# Side-chain replacements in a nanobody against PTS lactose/cellobiose transporter subunit IIA

A phenylalanine projecting from a helix was the landmark of the site examined on PTS lactose/cellobiose transporter subunit IIA, from the Terrabacteria group. Replacements in a 123-residue nanobody were tried against this site, each trial building on the running best. All structures and binding outcomes were computed, and none was measured.

Target sequence: MADQAGSVEELANPPYEAVSFQIISFAGTAKSCYLEAIECAKRGEDPNELIEQGDEAFRAASEAHHQALQMEAQGTLGCGLLLIHAETILISAETIKGLLPTIVELAER

Starting nanobody sequence: QVQLVESGGGLVQPGGSLRLSCAASGFELSIFPMTWVRQAPGKGPEWIATINEEDFALYDDSTKGRFTISRDNAKNTLYLQMTSLKPEDTALYYCAKMTLKNHSVWGVEFPYRGPGTQVTVSS

Co-folded model of the target and the binder:
């Protein structure tokens, strides 16, 4: 059970559902921030704060992804539909992140 | 500016039900994970549930099956439906927008939270 006052070292190993949830949630937030940043650029507004929020969320998703890889390497994580979904959202966010500079430049024309 | 305002608390008998609301302004509630937390007098904060942008939700074991987190994106409002309430559910309940600065998967910080709404379960 997580709590805010605990240290990182006191947290139990997250279950399959919790790790998958973290990837989905942070990758989803990153994706939404990046898409909203594009809308800001289309309106002539500054997208940079949303891009920064998206990057912060993407880092958190990447950290959760790396934790899942370590758990699988140790034999403590299986693969199922929820984790596959989580990985697809991560890839989707990464793809949008990679295209974002080009899309923003085009939107500002 | 980010604001969260909770409502719907009150006095209820054991076994009763309440629905808490959290009205958000200054940001789109739909793109961030949102959390309900409670705090009883003299105790630390207790995580209850978190919902993400796909409406996938996780619950603490003590409230799983009795409490349901949900949201209405059109109203920019988060909800906590509570049923089968017990005296130990008595606490100040507040919603929070989670920050992403922790290196722990379960770390939660509450820089953006409301003043809370009191739930008291008593005969």
């Amino acid at each position: 059970m997580a709590d805010q006052a605990g240290s990182v070292e006191e947290l139990a190993n997250p279950p399959y559902e919790a790790v998958s949830f973290q990837i989905i949630s942070f990758a989803g937030t990153a994706k939404s921030c990046y898409l909203e940043a594009i809308e800001c650029a289309k309106r002539g507004e500054d997208p940079n704060e949303l891009i920064e929020q998206g990057d912060e969320a993407f880092r958190a998703a990447s950290e959760a992804h790396h934790q899942a890889l370590q758990m699988e390497a140790q034999g403590t994580l299986g693969c199922g539909l929820l984790l596959i979904h989580a990985e697809t959202i991560l890839i989707s966010a990464e793809t949008i992140k990679g295209l974002l500079p080009t899309i923003v430049e085009l939107a500002e024309r | 500016q980010v604001q969260l305002v909770e409502s719907g608390g009150g006095l209820v008998q054991p076994g009763g039900s309440l629905r808490l609301s959290c009205a958000a302004s200054g940001f789109e509630l739909s793109i961030f994970p949102m959390t309900w937390v409670r705090q009883a007098p003299g105790k630390g904060p207790e995580w209850i549930a978190t919902i993400n942008e796909e409406d996938f939700a996780l619950y603490d074991d003590s409230t799983k099956g009795r409490f349901t987190i949900s949201r209405d994106n059109a109203k920019n409002t988060l909800y906590l439906q509570m049923t089968s309430l017990k005296p130990e559910d008595t606490a100040l309940y507040y919603c929070a927008k989670m920050t992403l600065k922790n290196h722990s998967v379960w770390g939660v910080e509450f820089p953006y939270r409301g003043p809370g709404t009191q739930v008291t379960v008593s005969s």

Numbering ran sequentially along each chain and followed no antibody scheme. In the starting model, the landmark, target Phe21, was met by Thr50, Asn52, Phe56 and Leu58 of the nanobody's second complementarity-determining region (CDR2). CDR1 lay against target Thr29 and Ser32, while CDR3 reached target Gln22, Phe26 and Ala57.

## Trial 1: p.Phe32Ser and p.Phe110Thr

The predicted binding outcome for p.Phe32Ser with p.Phe110Thr, relative to the starting design, was a large loss. Phe32 in CDR1 had rested on target Thr29, whereas Phe110 in CDR3 had no consistent partner. The variant could not be placed reliably. Serine may have been too small to stand in for the ring, although the two replacements were not separated.

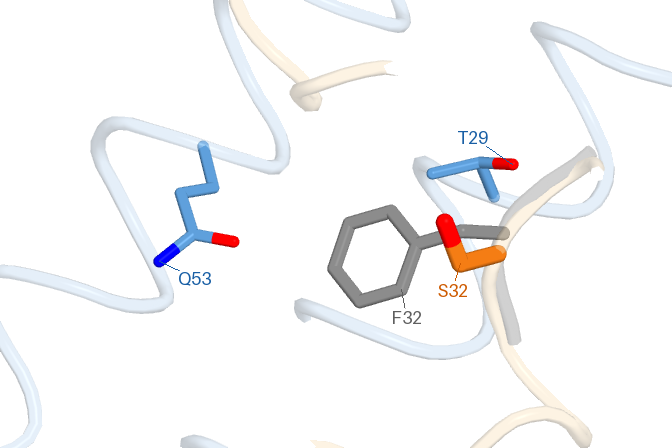
The p.Phe32Ser replacement, overlaid on the earlier pose near target Thr29 and Gln53, with the old side chain gray, the new one orange and target residues blue. Dashes in these pictures mark polar contacts in a single prediction; the text counts only contacts that most of the models share.

## Trial 2: p.Ser104Thr and p.Phe110Leu

With p.Ser104Thr and p.Phe110Leu in CDR3, the nanobody was predicted to be on par with the running best, which was retained. The pose shifted, and binder position 104 exchanged a glancing contact with target Leu11 for one with Gln22. Binder position 110 still lacked a steady partner, consistent with both sites being peripheral.

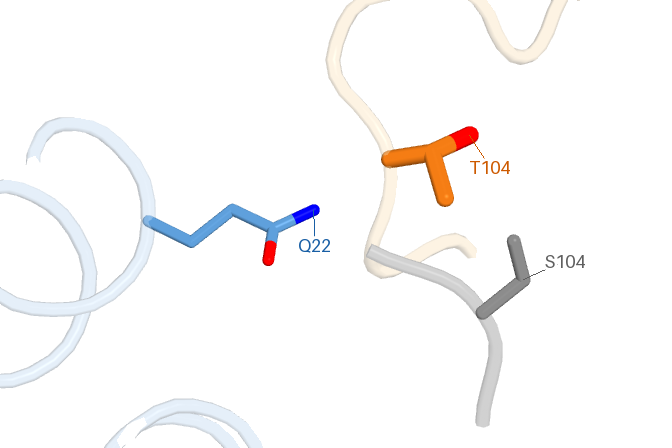
The p.Ser104Thr replacement beside target Gln22, with the old binder overlaid on the new pose.

## Trial 3: p.Asn52Phe

For the p.Asn52Phe variant, modelled affinity declined. Binder Asn52 had lain against target Phe21 and Ser25, hydrogen-bonding to the serine. No dependable pose emerged with phenylalanine, whose rigid ring was perhaps too bulky so close to the helix.

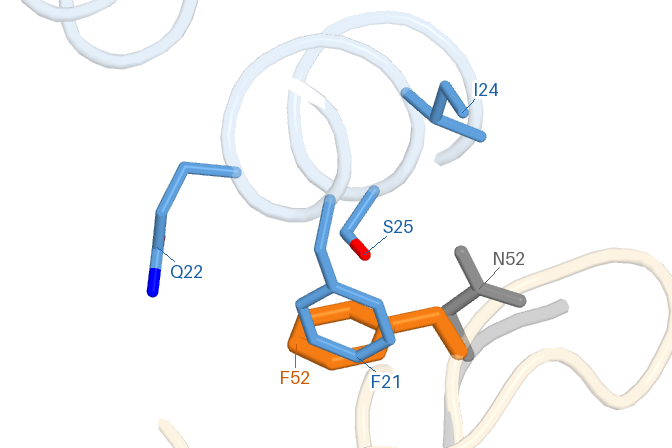
The p.Asn52Phe replacement, overlaid on the earlier pose near target Phe21, Ile24 and Ser25.

## Trial 4: p.Leu58Glu

Against the running best, the p.Leu58Glu variant was predicted to bind far more weakly. The CDR2 leucine had covered target Ala18 and Phe21, and without it the nanobody's placement became uncertain. A carboxylate is costly to strip of water, and this nonpolar patch probably offered nothing in return.

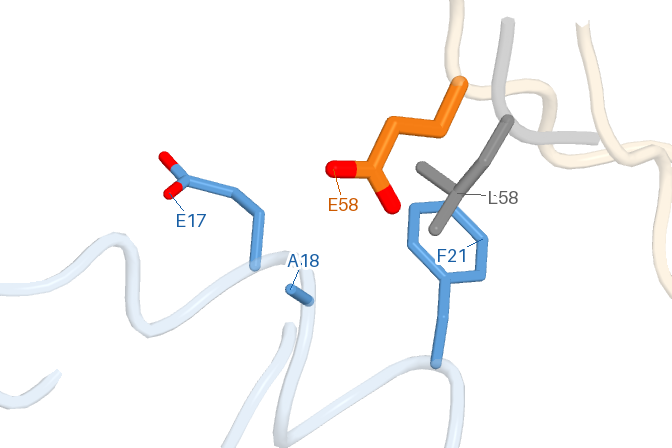
The p.Leu58Glu replacement with target Glu17, Ala18 and Phe21.

## Trial 5: p.Ala57Pro and p.Lys101Tyr

The computed consequence of p.Ala57Pro and p.Lys101Tyr for complex formation was a large loss. Binder Ala57 had only grazed target Phe21, as binder Lys101 had target Glu56, so these contacts did not explain the result. The variant had no convincing pose; proline's restricted backbone may have distorted CDR2.

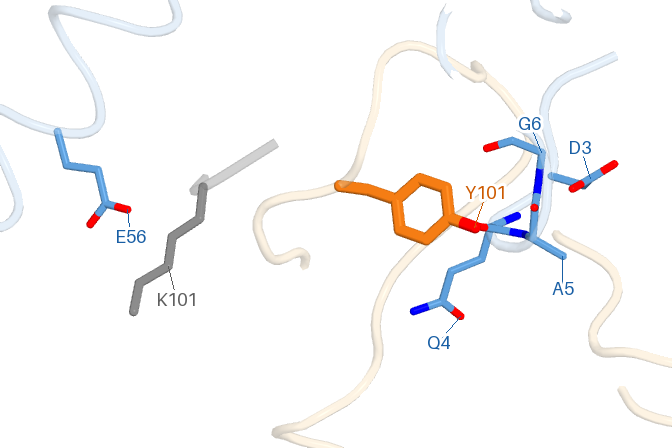
The p.Lys101Tyr replacement, overlaid on the earlier pose near target Asp3, Gln4 and Glu56.

## Trial 6: p.Asn52His and p.Glu54Asp

For p.Asn52His with p.Glu54Asp, the predicted outcome against the running best was a heavy loss. Binder Asn52 and Glu54 had hydrogen-bonded to target Ser25 and His85, respectively, and the new contacts could not be assigned. Histidine added a ring and aspartate shortened the acid's reach, either of which could have spoiled the fit.

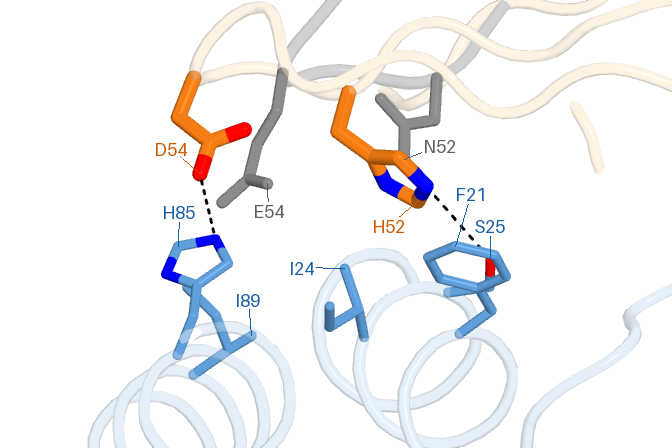
The p.Asn52His and p.Glu54Asp replacements with target Phe21, Ser25 and His85.

## Trial 7: p.Asn52Ser and p.Leu100His

Carrying p.Asn52Ser and p.Leu100His, the nanobody was expected to be a poorer binder than the running best. Serine shortened the side chain facing target Phe21 and Ser25, while polar histidine replaced a CDR3 leucine seated on target Phe26 and Ala57. Packing may have suffered at either site, but no pose was secure enough to tell.

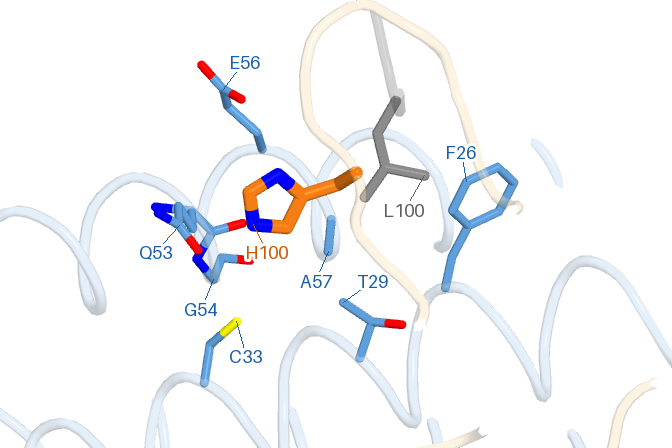
The p.Leu100His replacement with target Phe26, Glu56 and Ala57.

## Trial 8: p.Glu54Ile

Predicted affinity fell for the p.Glu54Ile variant. Glu54 in CDR2 had leaned on target His85 and formed a hydrogen bond with it. An isoleucine side chain cannot make such a bond, which plausibly accounted for the decline and for the absence of a well-defined complex.

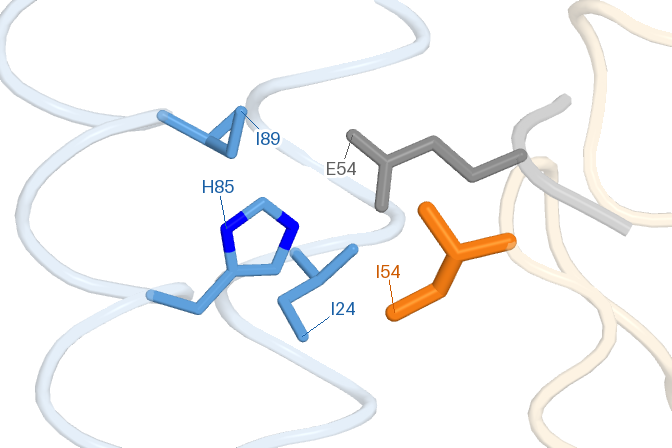
The p.Glu54Ile replacement with target Ile24, His85 and Ile89.

## Trial 9: p.Ile51Phe and p.Asn52Gln

Compared with the running best, the variant bearing p.Ile51Phe and p.Asn52Gln was modelled as binding much more weakly. Binder Ile51 had scarcely reached target Phe21, whereas its neighbour Asn52 had engaged both that ring and target Ser25. Enlarging adjacent residues may have crowded CDR2, though the resulting geometry remained unresolved.

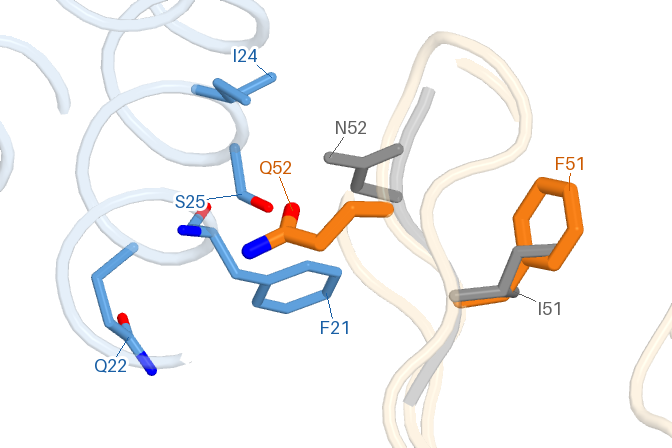
The p.Ile51Phe and p.Asn52Gln replacements, overlaid on the earlier pose near target Phe21 and Ser25.

## Trial 10: p.Phe32Leu and p.Val105Met

The effect of p.Phe32Leu and p.Val105Met on complex formation was a predicted loss. Binder Phe32 had met target Thr29, and binder Val105 had met target Gln22; the variant found no reliable placement. Both replacements preserved nonpolar character, suggesting that shape mattered at one or both positions.

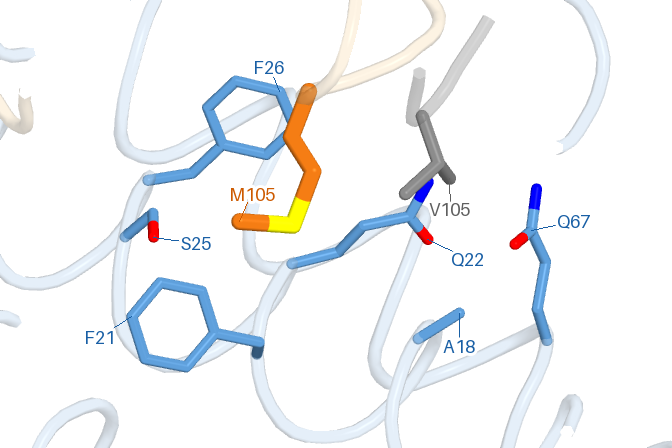
The p.Val105Met replacement with target Phe21, Gln22 and Phe26.

## Trial 11: p.Leu100Glu and p.Val108His

The computed binding outcome for p.Leu100Glu with p.Val108His was about even with the running best, and neither was kept. In a shifted pose, binder position 100 traded its packing against target Phe26 and Ala57 for a salt bridge to Arg59, which may have compensated. Binder position 108, previously without a steady contact, just brushed target Asp3.

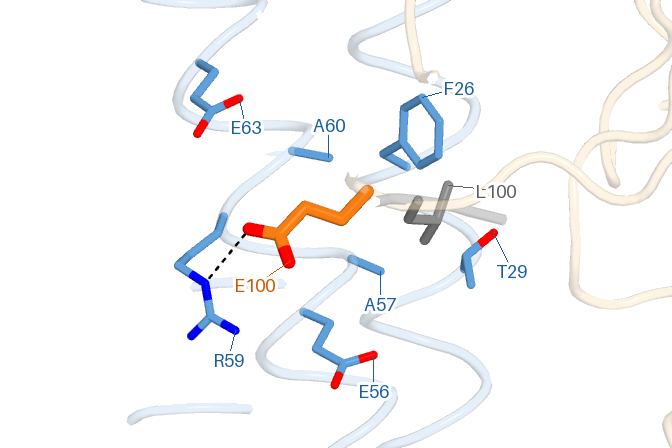
The p.Leu100Glu replacement with target Phe26, Ala57 and Arg59.

## Trial 12: p.Glu53Trp and p.Leu58Trp

With p.Glu53Trp and p.Leu58Trp, the nanobody was predicted to be a far poorer binder than the running best. Binder Glu53 had sat on target Gly28 and hydrogen-bonded to the Thr29 backbone, while binder Leu58 had covered target Ala18 and Phe21. No credible pose remained, possibly because one or both indole rings were too large.

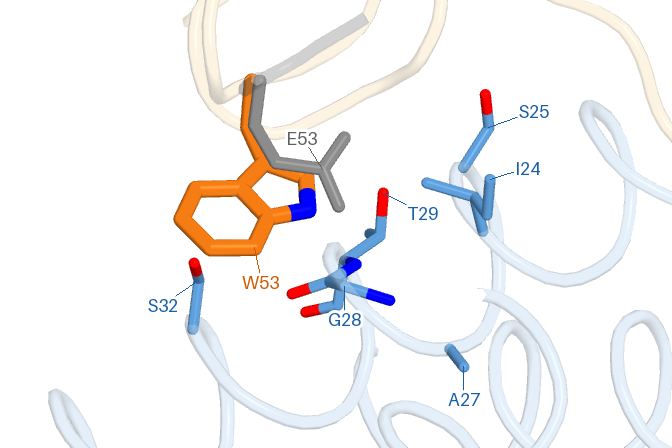
The p.Glu53Trp replacement with target Ile24, Gly28 and Thr29.

## Trial 13: p.Pro33His and p.Phe110Gln

For the variant combining p.Pro33His and p.Phe110Gln, computed affinity dropped sharply. Binder Pro33 had made only faint contact with target Ser25 and Thr29, and binder Phe110 none that persisted, so lost contacts explained little. The variant's pose was indeterminate; the proline may have helped to shape CDR1.

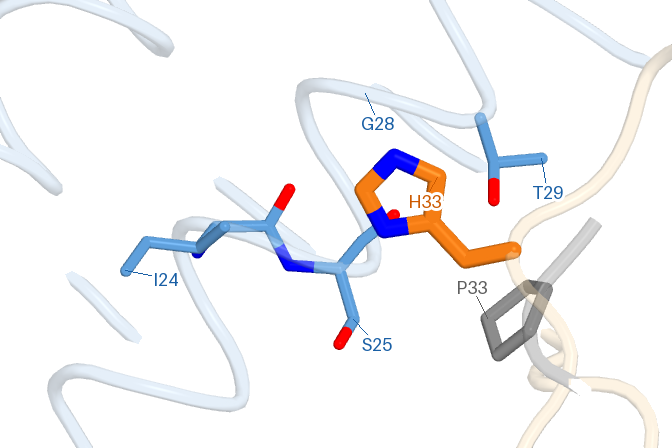
The p.Pro33His replacement with target Ser25, Gly28 and Thr29.

## Trial 14: p.Asn52Leu and p.Glu54Met

The variant with p.Asn52Leu and p.Glu54Met was predicted to bind far more weakly than the running best, still the starting design. The side chains that had hydrogen-bonded to target Ser25 and His85 both became nonpolar, and no trustworthy pose resulted. Trial 8 suggested that losing binder Glu54 contributed, but leucine's share was unknown.

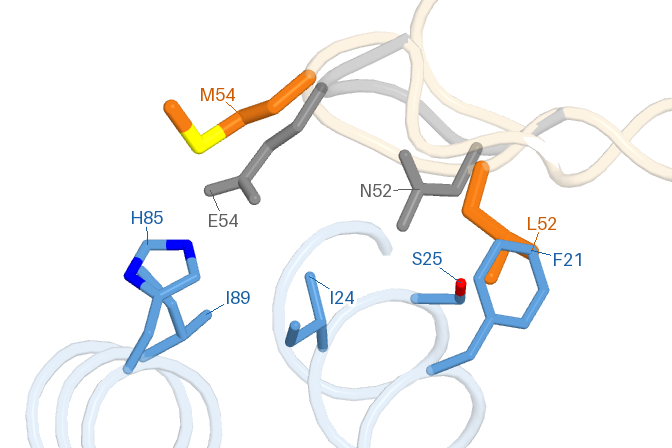
The p.Asn52Leu and p.Glu54Met replacements, overlaid on the earlier pose near target Phe21, Ser25 and His85.

## Trial 15: p.Asn52Ile and p.Glu53His

The modelled consequence of p.Asn52Ile and p.Glu53His for complex formation was a large gain, and both were carried forward. Binder Ile52 gave up the hydrogen bond to target Ser25 but still packed against it and Phe21, and added Ile24. Binder His53 lacked the bond to the target Thr29 backbone, yet stayed over Gly28 and reached Ile24 and Ile89.

As the pose shifted, packing was lost between binder Thr50 and target Phe21, and between binder Glu54 and target His85. Covering the target isoleucines apparently outweighed these losses, with the target glycine perhaps leaving room for the histidine ring. Neither replacement could be credited alone.

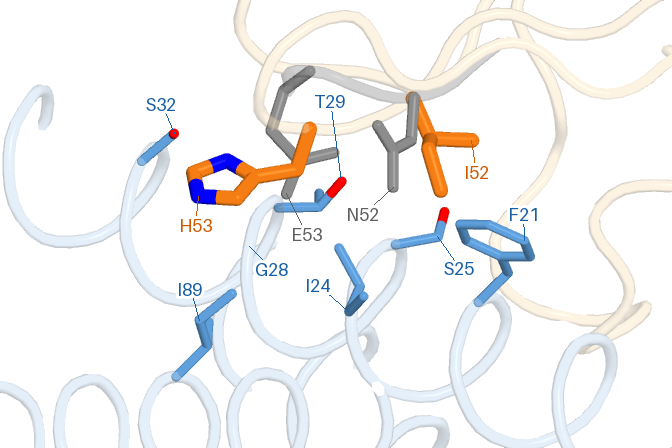
The p.Asn52Ile and p.Glu53His replacements with target Phe21, Ile24, Ser25, Gly28 and Ile89.

## Trial 16: p.Glu28Lys and p.Ser104Asp

Relative to the new running best, the predicted outcome for p.Glu28Lys with p.Ser104Asp was a gain, and both were kept. Glu28 in CDR1 had placed a negative charge near target Glu36; lysine instead lay against that residue and formed a salt bridge. Binder Ser104 had skimmed target Gln22 and Phe26, whereas aspartate hydrogen-bonded to Gln22 in the adjusted pose. Turning repulsion into attraction probably helped, though the two contributions were not isolated.

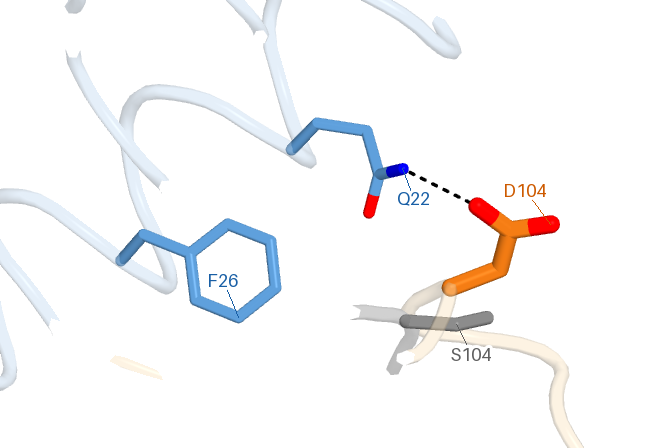
The p.Ser104Asp replacement with target Gln22 and Phe26.

## Trial 17: p.Lys101His

With p.Lys101His, the nanobody was predicted to be a better binder than the running best, and succeeded it. Lys101 in CDR3 had by then rested on target Glu56, while histidine made no lasting target contact. The pose moved, however: binder Phe56 gained packing with target Leu82, and binder His103 a hydrogen bond to target Glu56. Binder Trp106 left target Ala18 and hydrogen-bonded to Ser25. The benefit therefore seemed indirect, arising from how the loops settled.

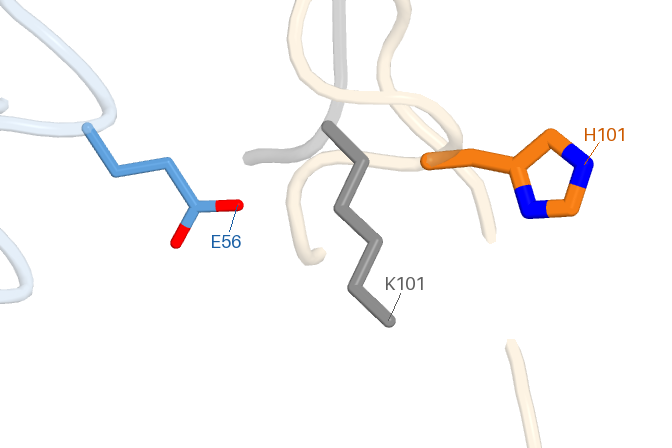
The p.Lys101His replacement with target Glu56.

## The design combining p.Glu28Lys, p.Asn52Ile, p.Glu53His, p.Lys101His and p.Ser104Asp

The trial 17 variant, carrying these five replacements, was the best overall. Its interface was modelled with confidence, and its predicted binding far exceeded that of the starting design.

Final nanobody sequence: QVQLVESGGGLVQPGGSLRLSCAASGFKLSIFPMTWVRQAPGKGPEWIATIIHEDFALYDDSTKGRFTISRDNAKNTLYLQMTSLKPEDTALYYCAKMTLHNHDVWGVEFPYRGPGTQVTVSS

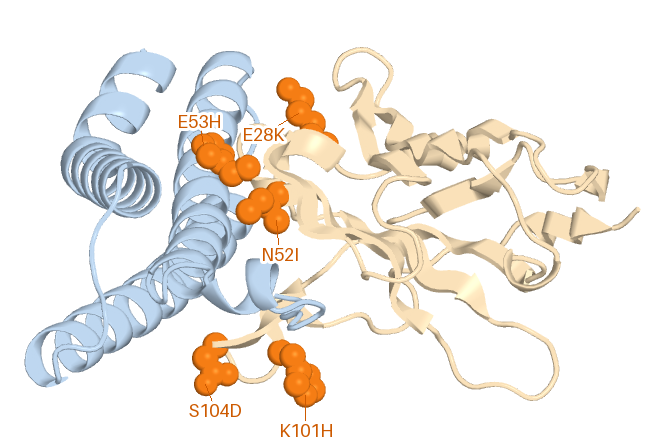
The whole final complex, with the target pale blue, the binder pale orange and the side chains that differ from the start as orange spheres.

The predictions favored a largely nonpolar CDR2 face over target Phe21, Ile24, Leu82 and Ile89, supplied by aliphatic Ile52 and Leu58 and the rings of His53 and Phe56 in the binder. Binder Ile31 and Phe32 extended the packing around target Thr29 and Cys33, and binder Leu100 and Trp106 covered target Phe26, although glutamate at binder position 100 was tolerated in one pairing. Around this core, the models favored polar partners: binder Lys28 for target Glu36, binder Glu54 for target His85, and binder His103 for target Glu56.

The predictions disfavored a negative charge at binder position 58, a nonpolar residue at 54 and phenylalanine at 52. Paired replacements also cautioned, less directly, against disturbing binder Phe32 or Pro33 and against adding proline or tryptophan to CDR2. At binder position 52, only isoleucine accompanied by His53 brought a gain, suggesting that this surface rewarded the combined shape of neighbouring side chains more than hydrophobicity alone.